# A nanobody against a cupin barrel, substitution by substitution

The nanobody covers a patch of β-strands and adjoining loops on a Cupin 2 conserved barrel domain-containing protein from Gammaproteobacteria. This surface combines exposed strand backbone, several arginines and a group of hydrophobic side chains. All structures and effects on binding described here come from computation rather than experiment.

Target sequence: MRRLLILSLFASLALAADLPDPLDAGWNGNAVCEKLHEDARQRVLRCVFPPGGGHVRHFHAAHFGYILEGGRMQITDARGTRVQSLTSGASWTSDGVAWHEVLNVGETTSSYLIVEPK

Starting nanobody: QVQLQESGGGLVQAGGSLRLTCALSERLSDDYDMGWFRQPPGKEREFVASLSLGDGSPHYTDSVKGRFTISRDNAENTLYLQMNSLKTEDTAVYYCAAYNDIFGDDSGSYDYWGQGTQVTVSS

Folding the sequences together gives this model.
Amino acid sequence: MRRLLILSLFASLALAADLPDPLDAGWNGNAVCEKLHEDARQRVLRCVFPPGGGHVRHFHAAHFGYILEGGRMQITDARGTRVQSLTSGASWTSDGVAWHEVLNVGETTSSYLIVEPK
Amino acid sequence: QVQLQESGGGLVQAGGSLRLTCALSERLSDDYDMGWFRQPPGKEREFVASLSLGDGSPHYTDSVKGRFTISRDNAENTLYLQMNSLKTEDTAVYYCAAYNDIFGDDSGSYDYWGQGTQVTVSS
């Protein structure tokens, strides 16, 4: 029982670590995010979603986000699935995302930047 | 606090229609989306339809496309769901919600939810 409890705790951490990060996660075998910059202090990604394009289930480390091209995004996470409008120029911060998956359900390309501090 | 109250549910025969109403206690800003969700018996809550308060764009889950229409009346602070050609699988508790939290960051959750209204479609 003591080893099962330790494995259960590590399994929770391993389950979170088993998901791809946004750069490694793709859609239909293609990359969604492009690394624009990386140094000792930060990594910067640009993620682009043509109509009907998504991002398979992935995690995020803590980050700042900025909407380049808005649209309508279907978001699935622990709270369920919703469709939300993204507005160009809007921004957000996050302490991290254990998992989510997204799908562009709009008729135009959506895109955003992700800035991950180190 | 904004309060949301659903009404218009009930018992209806398959092939029939119902109109759900979601009354808001006050106006929401244009950066909100509003949506209808449903929870079928023994299942998790699922997305049905949404409407942007900014540009009025609707979106529907595939299973209701062509049968359901989401709309709003700004003067009445009211969201509607017109449900036509109802099927037994549409049986669920229907919820209205309003949200503007981008990607569900750690500080955000769903902003406002109604209590739900039962829709039962009999064969």
């Amino acid at each position: 029982m003591r080893r099962l409890l330790i494995l259960s705790l590590f399994a929770s951490l391993a389950l979170a670590a088993d998901l791809p990060d946004p750069l490694d996660a793709g859609w239909n075998g293609n990359a969604v995010c492009e690394k624009l910059h990386e140094d000792a202090r930060q990594r910067v990604l640009r993620c682009v979603f043509p109509p009907g394009g998504g991002h398979v289930r992935h995690f995020h480390a803590a980050h700042f986000g900025y909407i380049l091209e808005g649209g309508r995004m279907q978001i699935t996470d622990a709270r369920g699935t919703r469709v939300q409008s993204l507005t160009s120029g809007a921004s957000w911060t996050s302490d991290g995302v254990a998992w989510h998956e997204v799908l562009n359900v709009g008729e135009t390309t959506s895109s955003y930047l992700i800035v991950e501090p180190k | 606090q904004v309060q949301l109250q659903e009404s218009g549910g009930g018992l209806v025969q398959a092939g029939g229609s119902l109109r759900l109403t979601c009354a808001l206690s006050e106006r929401l800003s244009d950066d909100y989306d509003m949506g209808w969700f449903r929870q079928p018996p023994g299942k998790e809550r699922e997305f049905v339809a949404s409407l942007s308060l900014g540009d009025g764009s609707p979106h529907y889950t595939d299973s209701v496309k062509g049968r359901f229409t989401i709309s709003r009346d700004n003067a009445e602070n009211t969201l509607y769901l017109q449900m036509n050609s109802l099927k037994t699988e549409d049986t669920a508790v229907y919820y209205c919600a309003a949200y503007n939290d981008i990607f569900g960051d750690d500080s955000g959750s769903y902003d406002y939810w109604g209590q739900g209204t039962q829709v039962t479609v009999s064969s």

Numbering is sequential along each chain, not by an antibody scheme. Substitutions are always in the binder, whose three binding loops are CDR1, CDR2 and CDR3.

At the start, binder Asp33 and Tyr99 hydrogen-bond to the backbone of the target strand spanning Arg82 to Ser85, and framework Phe37 and Phe47 rest against the same strand. Binder Asp101 pairs with target Arg79, while binder Ile102 and Phe103 meet the hydrophobic patch around target Trp92.

## The loops around target Gln84 and Ser85

Q: Trial 1 changes all three loops with D33W/S52T/S57E/F103R. What happens?

A: The modelled interface deteriorates sharply, leaving no reliable pose. Binder Asp33 normally hydrogen-bonds to target Ser85, and binder Phe103 lies against target Ile75, Leu86, Trp92 and Tyr112. A bulky tryptophan at the polar site or a charged arginine at the hydrophobic one could be responsible, but neither is isolated.

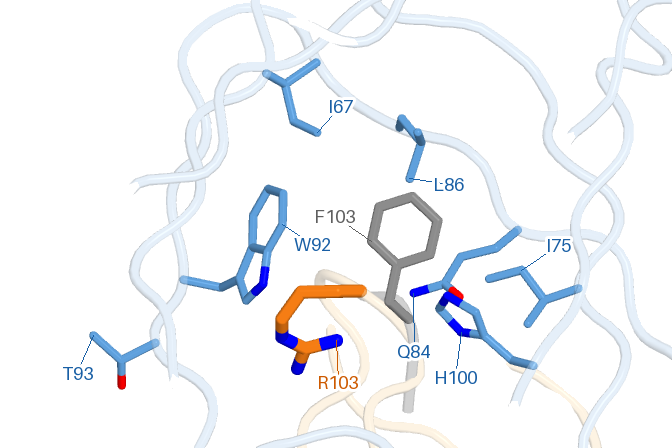
F103R is shown with the old side chain gray, the new one orange and target residues, including Ile75, Leu86 and Trp92, blue. In every panel, a dashed line is a polar contact in that particular model; the text counts only contacts that most of the models share.

Q: How does the starting design respond to D33M/S57V/G108E/S109W in trial 2?

A: The set is predicted to be very harmful, and the nanobody cannot be placed with confidence. Binder Ser57 originally only grazes target Arg72, while Gly108 and Ser109 in CDR3 make no lasting contact. Methionine cannot reproduce the hydrogen bonding of binder Asp33, which makes it one suspect.

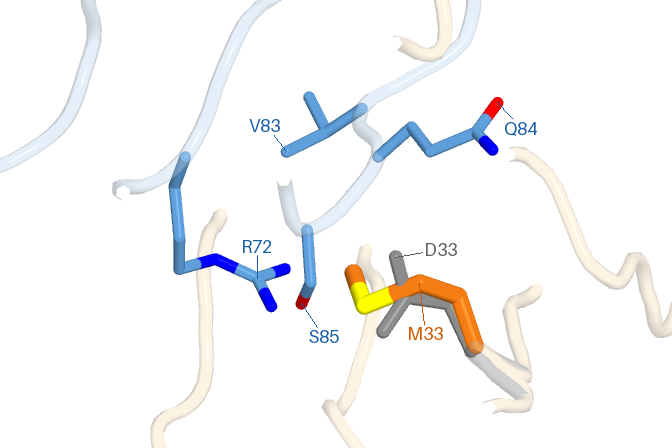
D33M is laid onto the earlier pose beside target Arg72, Gln84 and Ser85.

Q: What comes of D33G/S52P/G104T in trial 3?

A: The modelled interface deteriorates greatly, with no dependable pose. Glycine removes the side chain facing target Ser85. Binder Ser52 and Gly104 have only marginal contacts, but adding a proline and replacing a glycine both restrict the backbone and might reshape the loops.

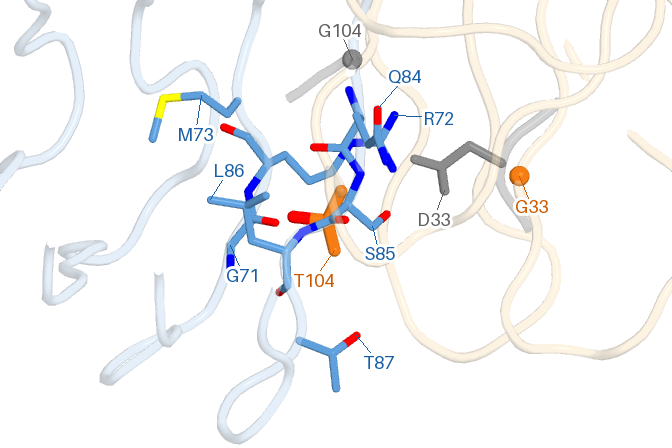
D33G and G104T are laid onto the earlier pose, with target Arg72, Gln84, Ser85 and Leu86.

Q: What does D33T do on its own, in trial 4?

A: This CDR1 substitution is predicted to be strongly harmful, and no trustworthy pose remains. Threonine can hydrogen-bond, but it is neutral and branches close to the backbone. In this sequence, it apparently cannot replace aspartate against target Gln84 and Ser85.

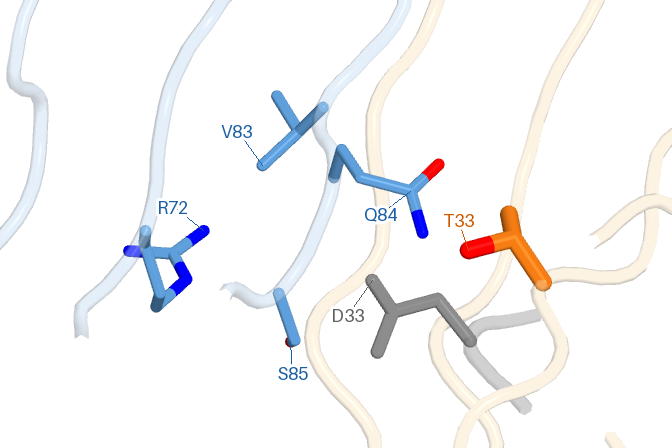
D33T appears with target Arg72, Val83, Gln84 and Ser85.

Q: Trial 5 alters CDR2 and CDR3 with S52I/I102L/D105W/Y110F. How does it fare?

A: The modelled interface deteriorates severely. Beforehand, binder Ile102 touches target Trp92 and binder Asp105 touches target Ser94. The variant is more hydrophobic overall, but without a reliable pose its contacts cannot reveal the cause.

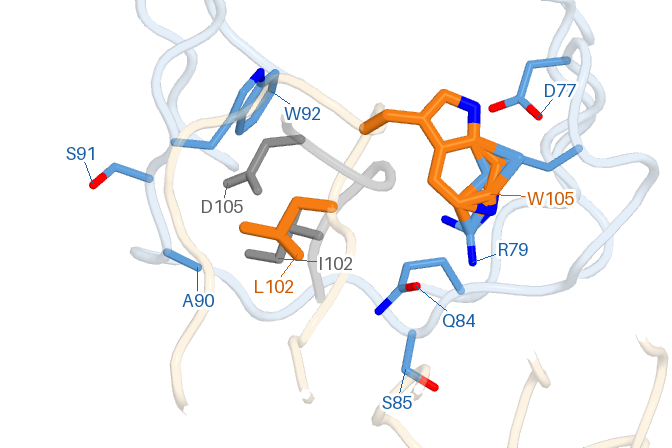
I102L and D105W are drawn with target Asp77, Arg79, Gln84 and Trp92.

Q: And S52R alone, in trial 6?

A: It is predicted to be very harmful, leaving the binder's placement uncertain. The small CDR2 serine only brushes target Arg72 and Ser85. An arginine may crowd that space or be repelled by the positive charge of target Arg72.

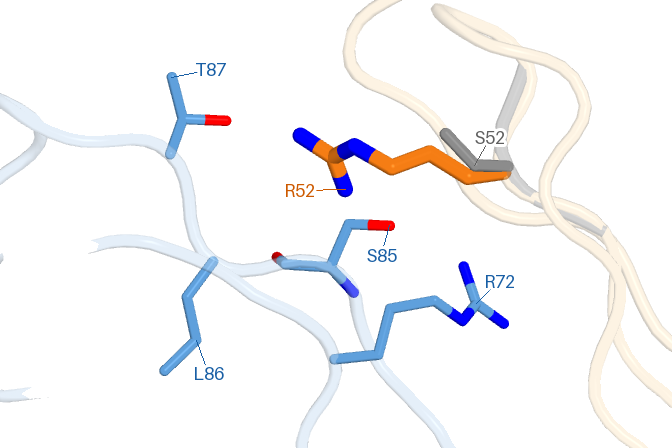
S52R is laid onto the earlier pose near target Arg72 and Ser85.

Q: What follows from D33A/S52R/D106P/G108K in trial 7?

A: The modelled interface again deteriorates sharply, with no credible pose. Replacing binder Asp106 removes a negative charge near target Asp95. Any benefit is probably outweighed, since the set includes S52R and strips the hydrogen-bonding side chain from binder position 33.

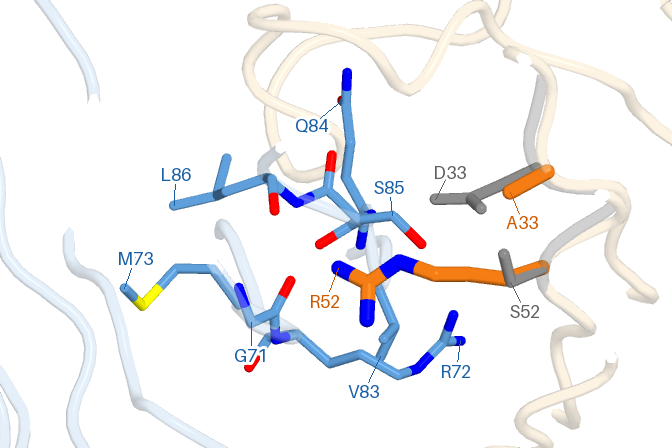
D33A and S52R are laid onto the earlier pose beside target Arg72, Gln84 and Ser85.

## CDR3 and the patch around target Trp92

Q: Trial 8 makes Y110T in CDR3 of the starting design. What is the effect?

A: The modelled interface improves, and this becomes the best design so far. Neither tyrosine nor threonine here contacts the target consistently, but the backbone of binder Phe103 gains a hydrogen bond to target Gln84. The effect seems indirect, perhaps through how the loop settles.

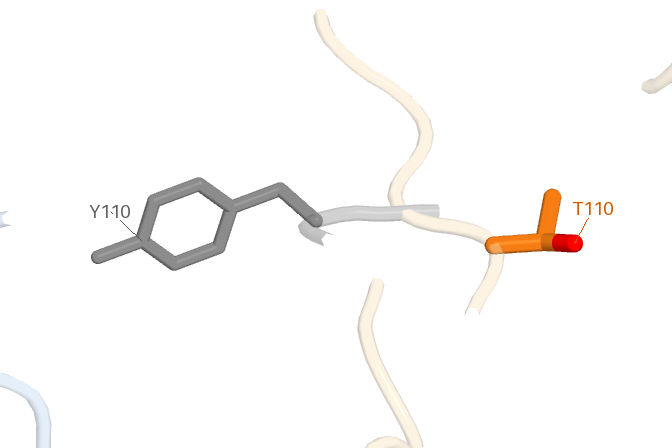
Y110T is shown with the old binder laid onto the new pose and no target residue close enough to draw.

Q: What does adding F103L/D106T/S107A do in trial 9?

A: It is predicted to be helpful, and all three substitutions are carried forward. Binder Leu103 keeps the phenylalanine's packing against target Leu86, Trp92 and Tyr112, though not against Ile75, His100 or Val102, and its backbone gains a hydrogen bond to target His100. Binder Thr106 rests against target Arg79, where the aspartate sat near the like charge of target Asp95. Binder position 107 still only skims target Thr93.

Elsewhere, binder Asp101 adds a salt bridge to target Arg82 and a hydrogen bond to target Gln84. Reduced repulsion and new polar contacts may both contribute, but no single substitution can take the credit.

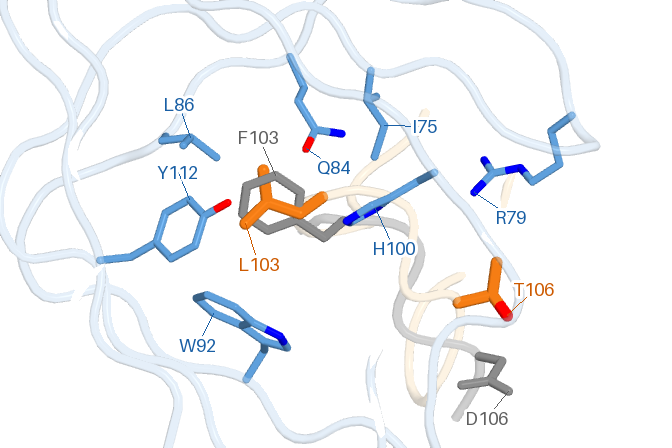
F103L and D106T appear with target Arg79, Leu86, Trp92, His100 and Tyr112.

Q: Trial 10 puts a large aromatic residue into CDR3 with D105W. What results?

A: The modelled interface deteriorates, so binder Asp105 stays. The aspartate touches target Trp92 and hydrogen-bonds to target Ser94. Tryptophan reaches further, to target His60, His63, Val97, His100, Tyr112 and Ile114, but binder Phe47 loses target Arg82 and binder Thr106 loses target Arg79. Accommodating the ring may shift the nanobody at the expense of other contacts.

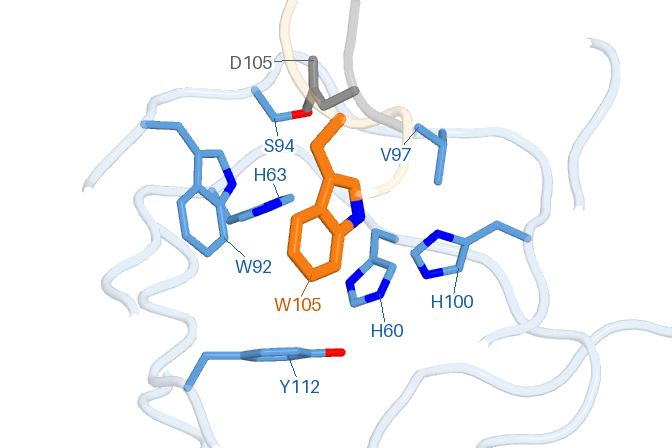
D105W is shown among target His60, His63, Trp92, Ser94 and His100.

Q: How does D33T/M34A/I102Y/T110D, spanning CDR1 and CDR3, perform in trial 11?

A: The modelled interface improves, making this the best design so far. Where binder Ile102 packed only against target Trp92, Tyr102 also meets target Ile67, Gln84, Leu86 and Ala90. It hydrogen-bonds to target Thr87 and, through its backbone, to target Arg82 and Gln84. A ring with a polar tip plausibly suits this hydrophobic patch and its polar rim, although the trial does not isolate it.

Binder Thr33 hydrogen-bonds to target Gln84 and the Ser85 backbone, so the predicted harm of D33T in trial 4 evidently depends on the surrounding sequence. Binder positions 34 and 110 make no steady contact before or after. There are possible costs: binder Asp101 and Leu103 lose their hydrogen bonds to target Gln84, and binder Asp105, now touching target Val97, nears the like charge of target Asp77.

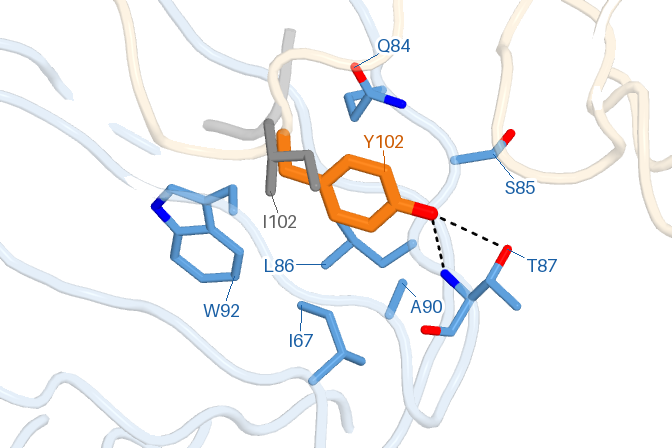
I102Y is drawn with target Ile67, Gln84, Leu86, Thr87, Ala90 and Trp92.

## CDR2 and the target stretch from Arg79 to Ser85

Q: What does L51S in CDR2 bring in trial 12?

A: It is predicted to be harmful and is dropped. Both leucine and serine scarcely reach target Ser85. Binder Asp105 loses contact with target Val97, while the backbone of binder Leu103 regains a hydrogen bond to target His100. These changes do not clearly explain the result; leucine may support the nanobody's own fold.

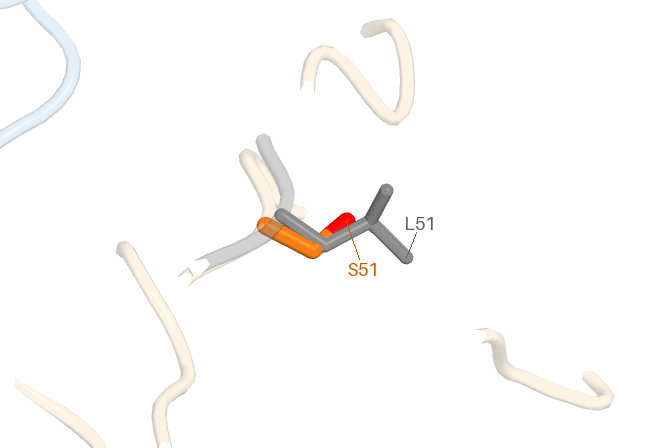
L51S is shown with no target residue near enough to draw.

Q: Where does D30E/T33A/Y99S lead in trial 13?

A: The modelled interface deteriorates greatly, and no reliable pose emerges. Binder Asp30 is peripheral, but binder Tyr99 lies along target Arg82, Val83 and Gln84 and hydrogen-bonds to the Val83 backbone. Shrinking both it and binder Thr33 probably removes much of the hold on this strand.

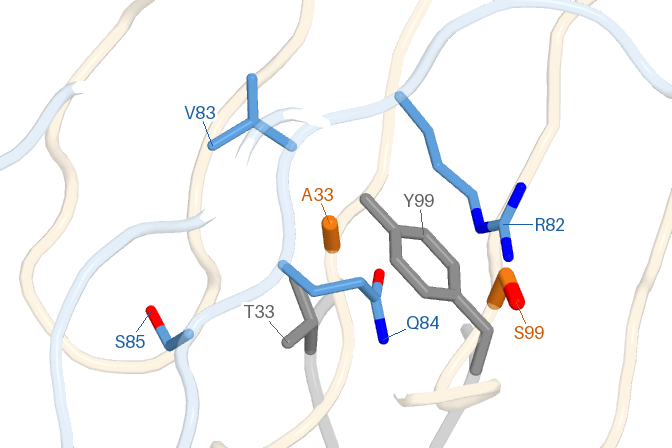
Y99S and T33A appear beside target Arg82, Val83, Gln84 and Ser85.

Q: Trial 14 makes P58A in CDR2. What is the outcome?

A: It is predicted to be strongly harmful. Proline and alanine both make only glancing contact with target Arg72, so the contacts offer no explanation. Proline's rigidity might help position neighbouring binder His59, which lies against target Arg72, Val83 and Val105.

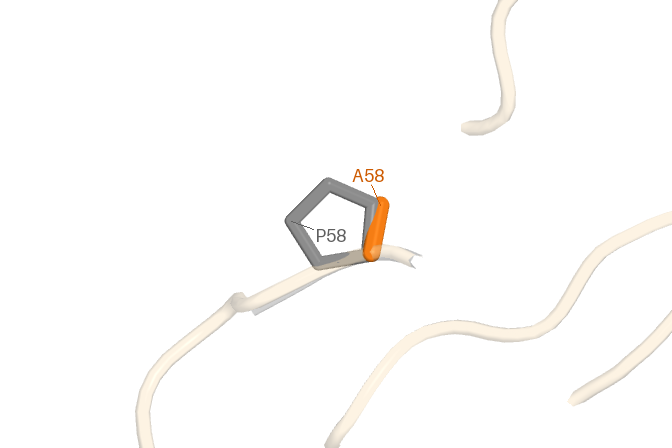
P58A is shown with no target residue within drawing distance.

Q: What about Y99I/N100S/L103I, all in CDR3, in trial 15?

A: The modelled interface deteriorates severely, leaving the pose unresolved. Isoleucine lacks the ring and hydroxyl of binder Tyr99, and binder Asn100 has little contact to lose. At binder position 103, a different branching pattern may fit target Ile75, Trp92, His100 and Tyr112 less well. These effects cannot be separated.

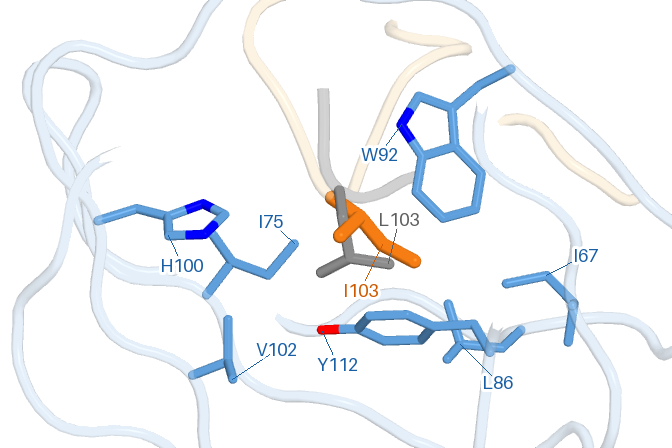
L103I is drawn among target Ile75, Leu86, Trp92, His100 and Tyr112.

Q: Trial 16 lengthens an acidic CDR3 side chain with D101E. How does the design respond?

A: The substitution is predicted to be very harmful, with no dependable pose. Binder Asp101 forms salt bridges with target Arg79 and Arg82. Glutamate keeps the charge but adds a methylene group, which suggests that the exact placement of the charge matters.

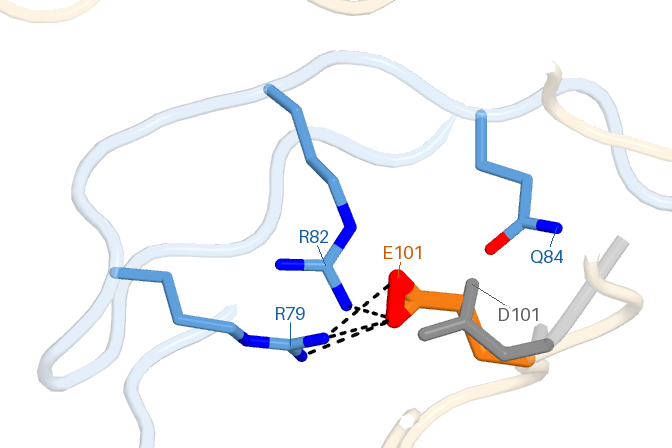
D101E appears with target Arg79, Arg82 and Gln84.

## The whole interface

The best design overall comes from trial 11, and its modelled interface is confidently placed and greatly improved over the start. It carries D33T/M34A/I102Y/F103L/D106T/S107A/Y110D.

Final nanobody: QVQLQESGGGLVQAGGSLRLTCALSERLSDDYTAGWFRQPPGKEREFVASLSLGDGSPHYTDSVKGRFTISRDNAENTLYLQMNSLKTEDTAVYYCAAYNDYLGDTAGSDDYWGQGTQVTVSS

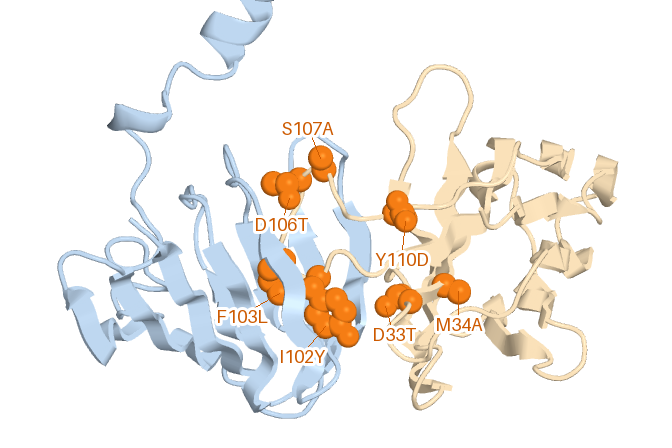
The final complex is shown with the target pale blue, the binder pale orange and side chains that differ from the start as orange spheres.

The predictions favor a binder that follows the target's Arg82 to Ser85 strand with Tyr99 and a small hydrogen-bonding residue at position 33: aspartate in the starting sequence, threonine in the final one. Binder Phe37, Phe47 and His59 add ring packing, although none is varied here. The target's Arg79 and Arg82 are best met by the short acid of binder Asp101, with binder Asp111 also pairing with target Arg79. At the target's Trp92 patch, the favored combination has binder Tyr102 and a hydrophobic residue such as Leu103, with neutral Thr106 nearby.

The predictions argue against arginine at binder position 52, glutamate at 101 and tryptophan at 105. They also favor keeping binder Leu51 and Pro58, even though both hardly touch the target.